# Editing a minibinder against a Herminiimonas fimbrial protein

The target was a fimbrial protein from Herminiimonas sp. KBW02: MKKVLLMASVAGLACMSINAAQAATGTVNFTGSISASTCVVSAGGAGANPTVTLPSVAKDELKAVGAVAGRMPFGFQLTGCLMDDPGGAPAPVKKVGTHFEGGGNVTSNGRLKTTLTGVELQILNYGDTTPVMLGADVASQNIHYFDINTTAGTANLQYWVEYYAAAANPAPGALTSSVVYSLIYP

The starting binder had 67 residues: EPDIAAALNAMGIPASWERVGEDADGRPLWNLVADIPEDDPDADELEDAIRSLARYMRIIDVEIRRR

This is the structural model for those sequences.
Amino acid sequence: MKKVLLMASVAGLACMSINAAQAATGTVNFTGSISASTCVVSAGGAGANPTVTLPSVAKDELKAVGAVAGRMPFGFQLTGCLMDDPGGAPAPVKKVGTHFEGGGNVTSNGRLKTTLTGVELQILNYGDTTPVMLGADVASQNIHYFDINTTAGTANLQYWVEYYAAAANPAPGALTSSVVYSLIYP
Amino acid sequence: EPDIAAALNAMGIPASWERVGEDADGRPLWNLVADIPEDDPDADELEDAIRSLARYMRIIDVEIRRR
């Protein structure tokens, strides 16, 4: 009688021990991908480091704080966009955008300082003319994305730039500024 | 001095300079030709900007085509 109970107890404990050893708190699942979607800025245009020249404007166009003038279109022509080569499934529409990075010229208001005191540059999204918050992280930048032409491997990134009066009655003069950018793939 | 045709091409808007003659001093006279897509979301704003720049640059004429 005690020998049968010992055998049943040992078998029961072995089964419970196996089940107890599998009683983990939980499972963490990781998913991710490596995208082949990358582009190169075309050398046939201004290349990777374009110069945008704004028109000369009368100082009276920038008289009041917040006045804007001299709006100029600019952008990047992208080529050699590498697309995913899926073994079967069609890819969704691929997109690309610009991240305008923080730097010595980028203000806390998301504009560019210039060498002319009281005059800044404002970058706007093409299509709705909403301001881009330069130097903000990608999620806060308010940047619009552009479709990649997957047949040609091309994209055109399009923006506006304009003078912005950061002070009243800025003195006239020549100015320069610059911003570092990178391409981003959502 | 801005080169509006170069800026437009760099953003994927086809544009070119067309030579149309000379002034009395033998300096060349230029027209700007630009092809704005019909579905361009800022087509009117872009045309206005181009025409404003053309006045600054002493361009004789601007031909905007909506295609």

The site was a stretch of target strands carrying M72, P73, F74, Q77, Q158 and W160, bordered by loops bearing P55, R71 and Y126. The binder laid two helices across it, with a loop against target Y126. Nothing was tested at the bench; every structure and binding outcome here was computed.

Each design added edits to the template, meaning the best binder so far. Edited positions always belong to the binder, and their contact partners to the target.

## The loops and the helix faces

The first design combined G12Q and D40I. G12 had grazed target Q77 and N156, while D40 had packed against Y126 and hydrogen-bonded to it. The variant was predicted to bind far worse and could not be placed reliably. Losing the hydrogen bond or glycine's backbone freedom could have been responsible.

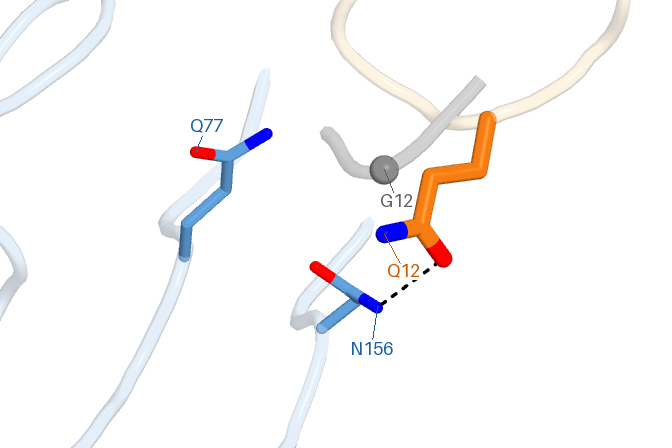
G12Q near target Q77 and N156, with the old side chain gray, the new one orange and target residues blue. Throughout, dashed lines are the polar contacts of just the one model drawn; a bond that most other predictions lack is treated as absent in the text.

N9T came with L46M. N9 had only brushed target Q77, whereas L46 had rested on P73 and W160. In the model, this form performed on a par with the template and was not kept. Binder M46 also reached Y126, but the pose shifted and binder A10 lost its backbone bond to Q77. Gains and losses may have cancelled.

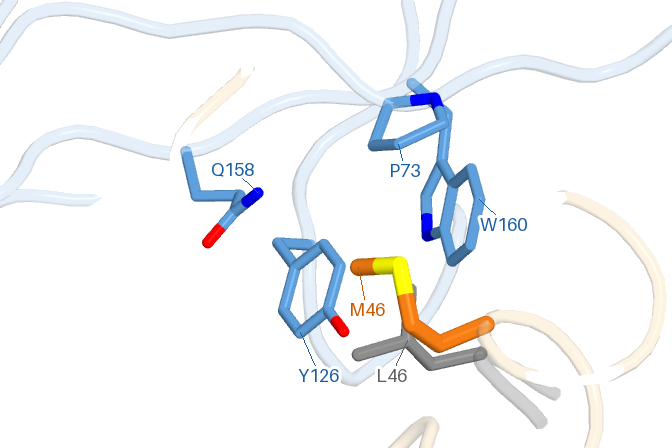
L46M among target P73, Y126, Q158 and W160.

Next were M11A and A49L. M11 had contacted target P73, F74, Y126 and Q158, and A49 had sat on W160. Introducing both gave looser predicted binding. Leucine added M72, but alanine gave up the packing on Y126 and Q158, and binder A10 lost its Q77 bond. Shortening methionine plausibly left a gap.

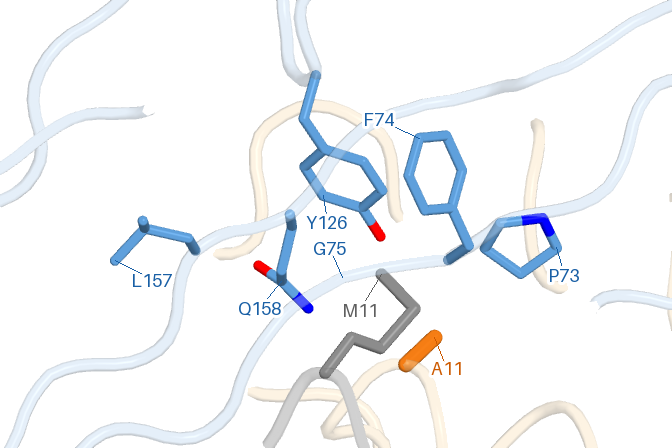
M11A facing target P73, F74, Y126 and Q158.

P41R and R58L replaced a proline lying against target Y126 and G127, and an arginine with no lasting contact. The variant was expected to bind far worse, and no dependable pose emerged. Proline's rigidity may have shaped that loop, though R58L could also have hurt.

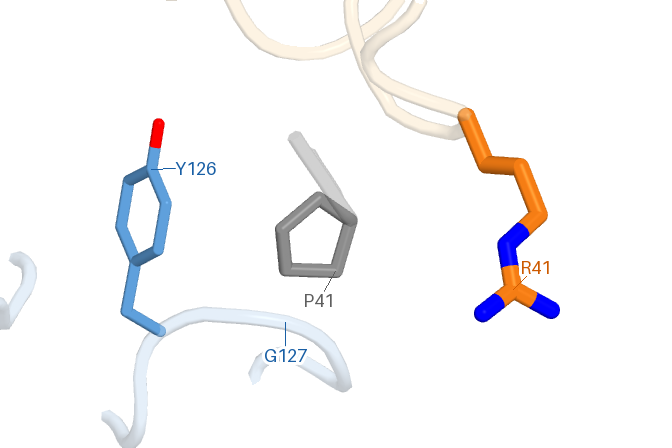
P41R overlaid on the template's pose, beside target Y126 and G127.

A10F was paired with E45H. A10 had made a backbone-to-backbone hydrogen bond with target Q77; E45 had formed a salt bridge with R71 and touched W160. This form performed far below the template in the prediction, with no convincing placement. Phenylalanine may have crowded the strand, and histidine could not supply a negative charge.

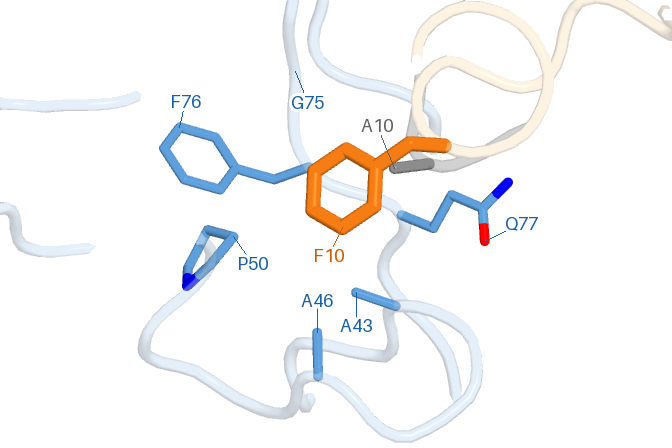
A10F near target P50, G75, F76 and Q77.

## The P55 edge and helix 2

D3P and Y56S changed an aspartate without a steady partner and a tyrosine that had leaned on target S56. With both introduced, predicted binding tightened, and this became the template. The new proline lightly touched target T53, the serine skimmed P55, and binder A10 gained a backbone bond to N156. Proline may have steadied the start of helix 1, or removing tyrosine may have let the binder settle.

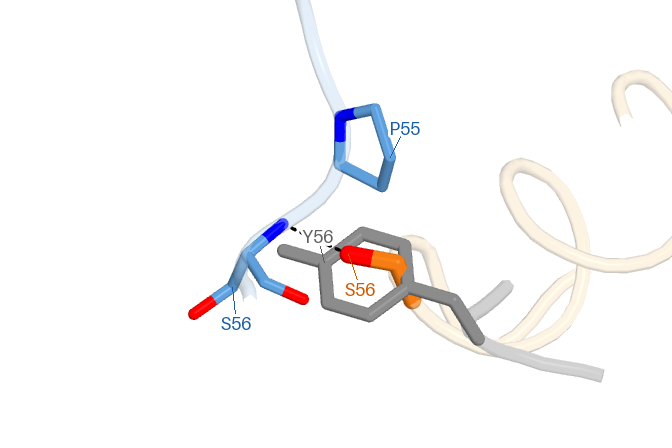
Y56S beside target P55 and S56.

L46I and S52T altered the leucine on target P73 and W160, and a serine with no regular contact. The variant was predicted to bind far worse. Isoleucine traded P73 for Y126, threonine reached P55, and binder A49 left W160. Branching next to the backbone, which both new residues have, may have suited helix 2 poorly.

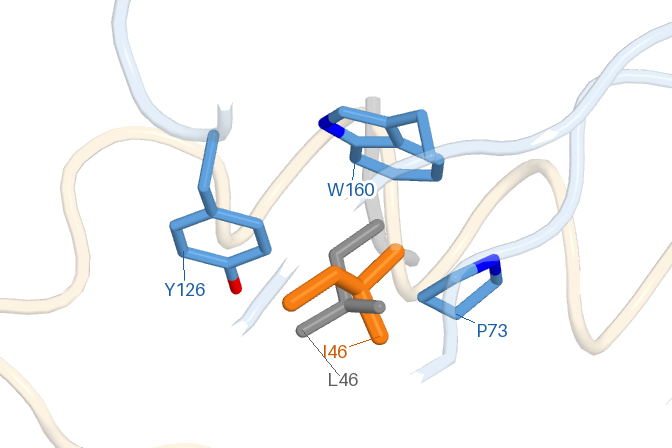
L46I with target P73, Y126 and W160.

A49Y came with M57Q. A49 had touched target W160, while M57 had no consistent partner. The modelled form performed worse than the template. Tyrosine lay on M72 and P73 instead, the pose moved, and binder A10 lost both backbone bonds. The large ring may have pushed the binder out of position.

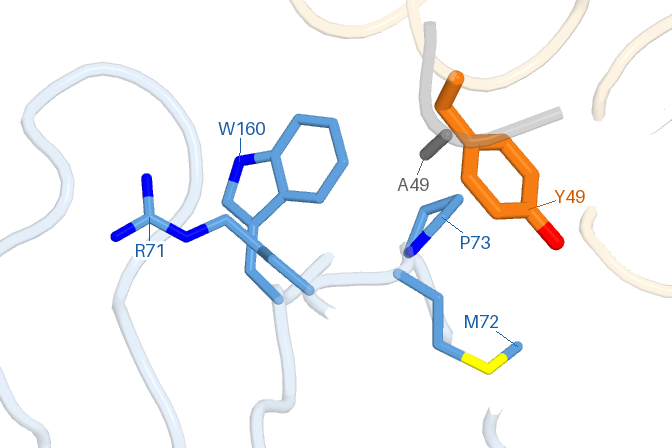
A49Y near target R71, M72, P73 and W160.

## The N-terminus and helix 1

E1P and V33T changed the first residue and a strand position, neither in steady contact with the target. Introducing them gave tighter predicted binding, and both were carried into the template. Neither new residue engaged the target, although binder I4 picked up P73 and binder M57 picked up M72. Any effect was presumably indirect; the contacts did not show which edit mattered.

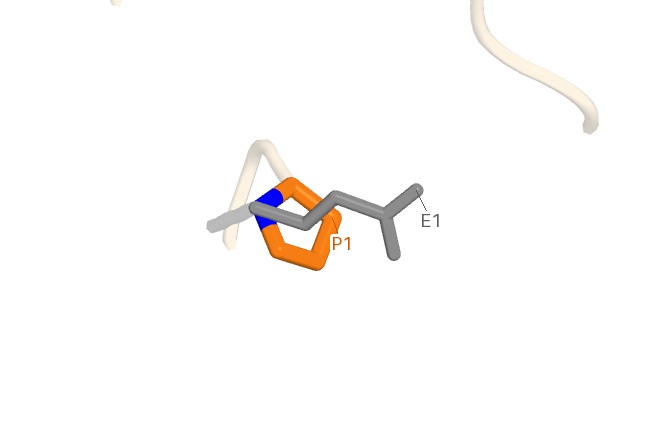
E1P, with no target residue close enough to draw.

M11A was then combined with E45D, shortening both the methionine spanning target P73, F74, Y126 and Q158 and the glutamate on R71 and W160. This variant was computed to bind far worse. Aspartate kept the salt bridge and the W160 contact, but alanine again lost packing on Y126 and Q158, and binder I4 came off M72 and P73. A poorly seated helix 1 seemed a likely contributor.

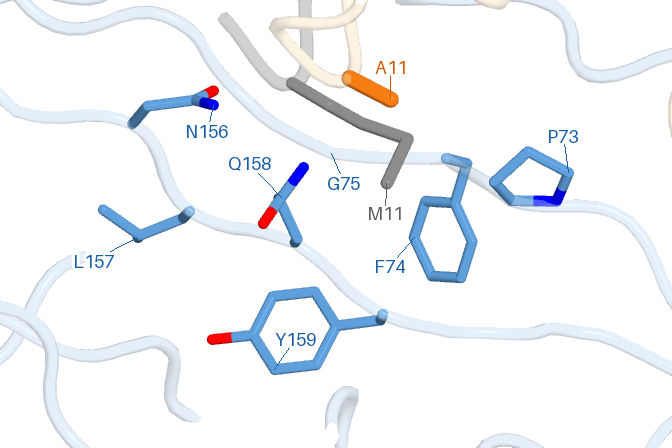
M11A beside target P73, F74, N156 and Q158.

M11I and S52R replaced that same well-connected methionine and the unengaged serine. This form fell short of the template in the model. Isoleucine kept methionine's partners and added target G75, and arginine bonded to the backbone of R71, but binder A10 lost both backbone bonds. The branched side chain may have disturbed its neighbor's fit.

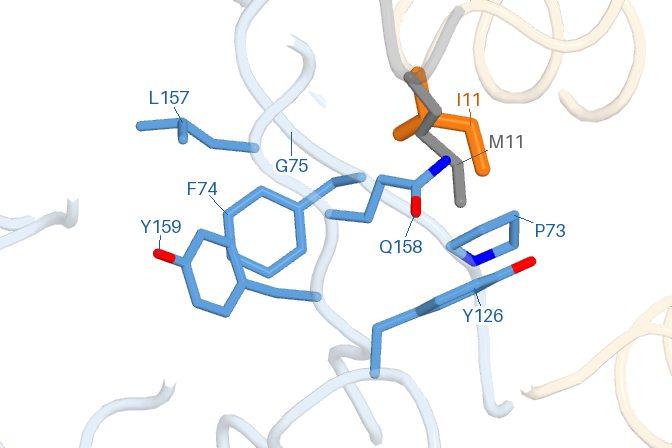
M11I against target P73, F74, G75, Y126 and Q158.

A10G and G12D flanked the methionine. A10 had bonded to target Q77 and N156, and G12 had grazed N156. With these in place, predicted binding was far looser. Aspartate packed against Q77 and hydrogen-bonded to N156, while glycine made only glancing contacts. Extra flexibility may have loosened the end of helix 1.

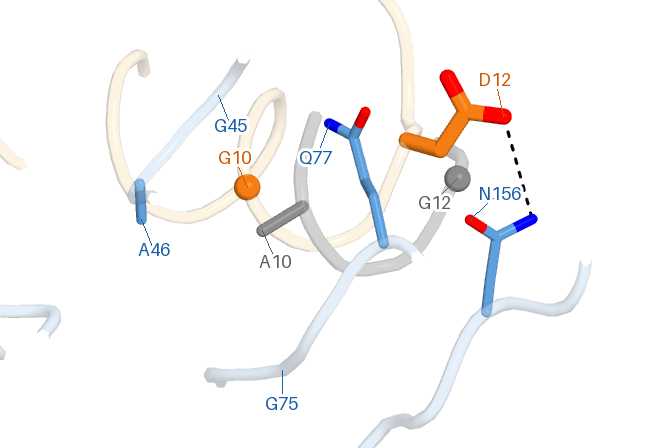
A10G and G12D near target G75, Q77 and N156.

## Both helices along target R71 to Q77

L53W and S56P changed a leucine packed against target P55 and M72, and a serine just reaching P55. The variant was predicted to bind about equally, so the template stayed. Tryptophan kept P55, exchanged M72 for G70 and hydrogen-bonded to the R71 backbone; proline made no steady contact. Bulk, or proline's strain on the helix, may have offset the new bond.

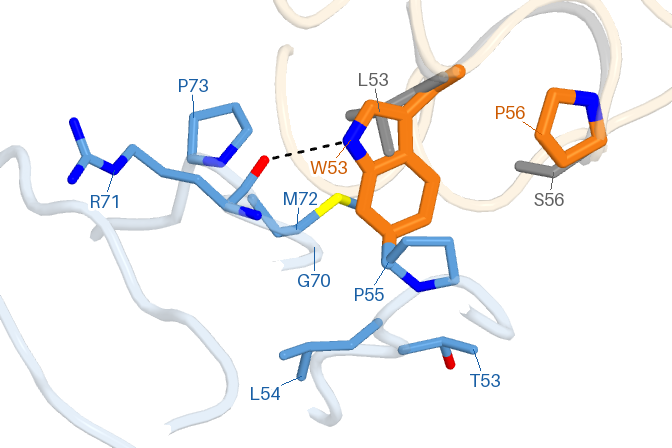
L53W and S56P beside target P55, G70, R71 and M72.

A10Y and M11E replaced the alanine bonded to target Q77 and N156 and the methionine over P73, F74, Y126 and Q158. The computed performance was far worse than the template's, and the pose was uncertain. A ring against the strand and a charge on a largely nonpolar patch were both plausible causes.

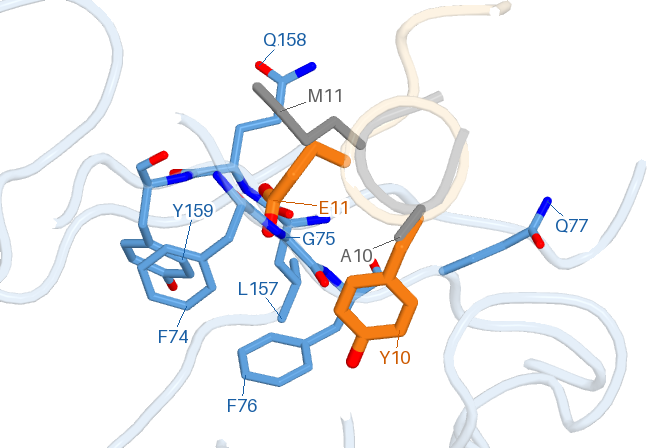
A10Y and M11E overlaid on the template's pose, near target F74, Q77 and Q158.

L46F alone changed the leucine lying on target P73 and W160. Introducing it made predicted binding far looser and left no trustworthy pose. Since methionine had been tolerated here, the space probably accepted a flexible chain but not a rigid ring.

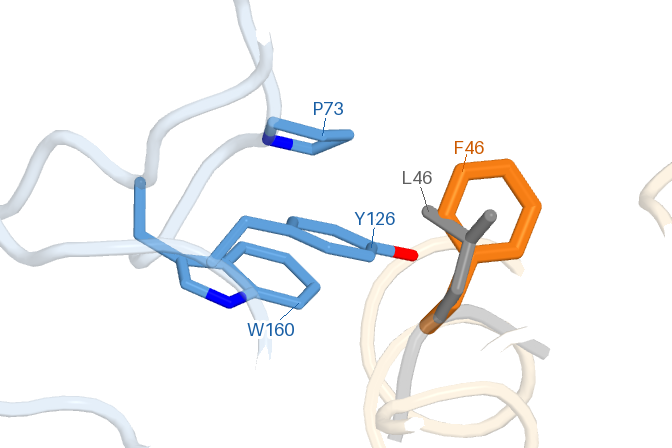
L46F with target P73, Y126 and W160.

A10L, also alone, replaced the alanine whose backbone had bonded to target Q77 and N156. The variant was expected to bind worse. Leucine kept the Q77 bond and reached P50, but lost N156. Together with the glycine and aromatic designs, this suggested that the position suited a small, helix-forming residue.

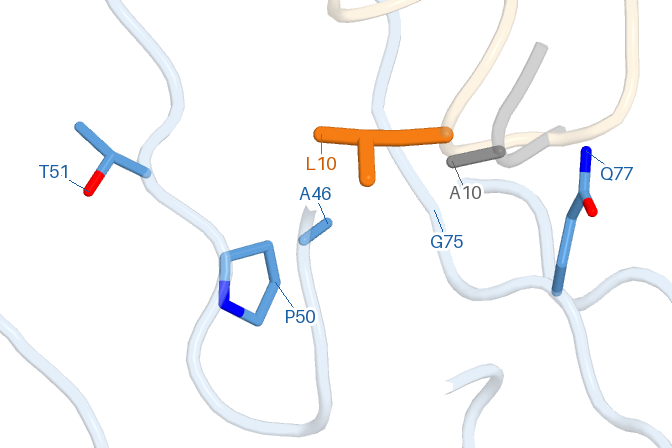
A10L near target P50, G75 and Q77.

L53N put a polar amide in place of the leucine on target P55 and M72. In the model, this form outperformed the template and replaced it. Asparagine kept P55 and hydrogen-bonded to the R71 backbone, while binder M57 gained P55 and binder A10 lost N156. Asparagine likely satisfied the target backbone without tryptophan's bulk.

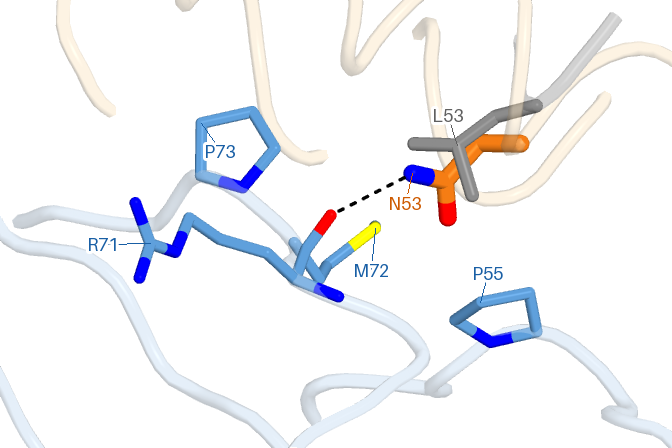
L53N beside target P55, R71, M72 and P73.

## The whole interface

The best design carried E1P, D3P, V33T, L53N and Y56S: PPPIAAALNAMGIPASWERVGEDADGRPLWNLTADIPEDDPDADELEDAIRSNARSMRIIDVEIRRR

It was predicted to bind far better than the starting binder, with a confidently modelled interface.

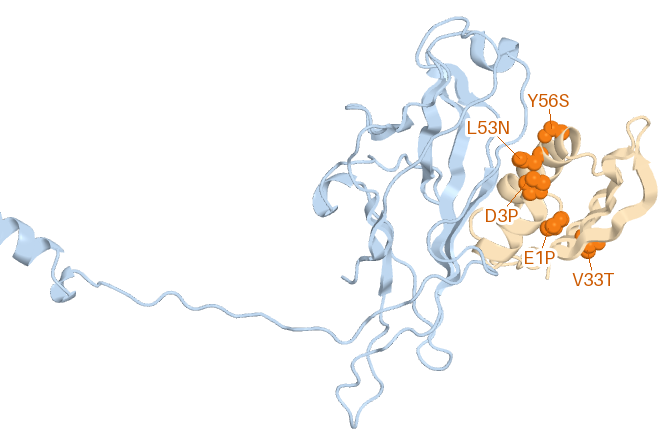
The final complex, with the target pale blue, the binder pale orange and the changed side chains as orange spheres.

The predictions favored a closely fitted nonpolar center: binder I4 on target M72 and P73, a long, flexible M11 reaching from P73 to Q158, leucine (or perhaps methionine) at 46 against P73 and W160, and small alanines at 10 and 49. Around it they favored keeping the binder's D40, P41 and D42 loop on target Y126, and an acid at 45 facing R71, although none of those was edited alone. At the P55 edge they preferred a compact hydrogen-bonding side chain at binder 53, with M57 packing alongside.

The predictions argued most directly against a ring at binder 46 and extra bulk at 10. Paired edits also cautioned against shortening or charging M11, enlarging A49, replacing G12, and putting isoleucine at 11 or 46.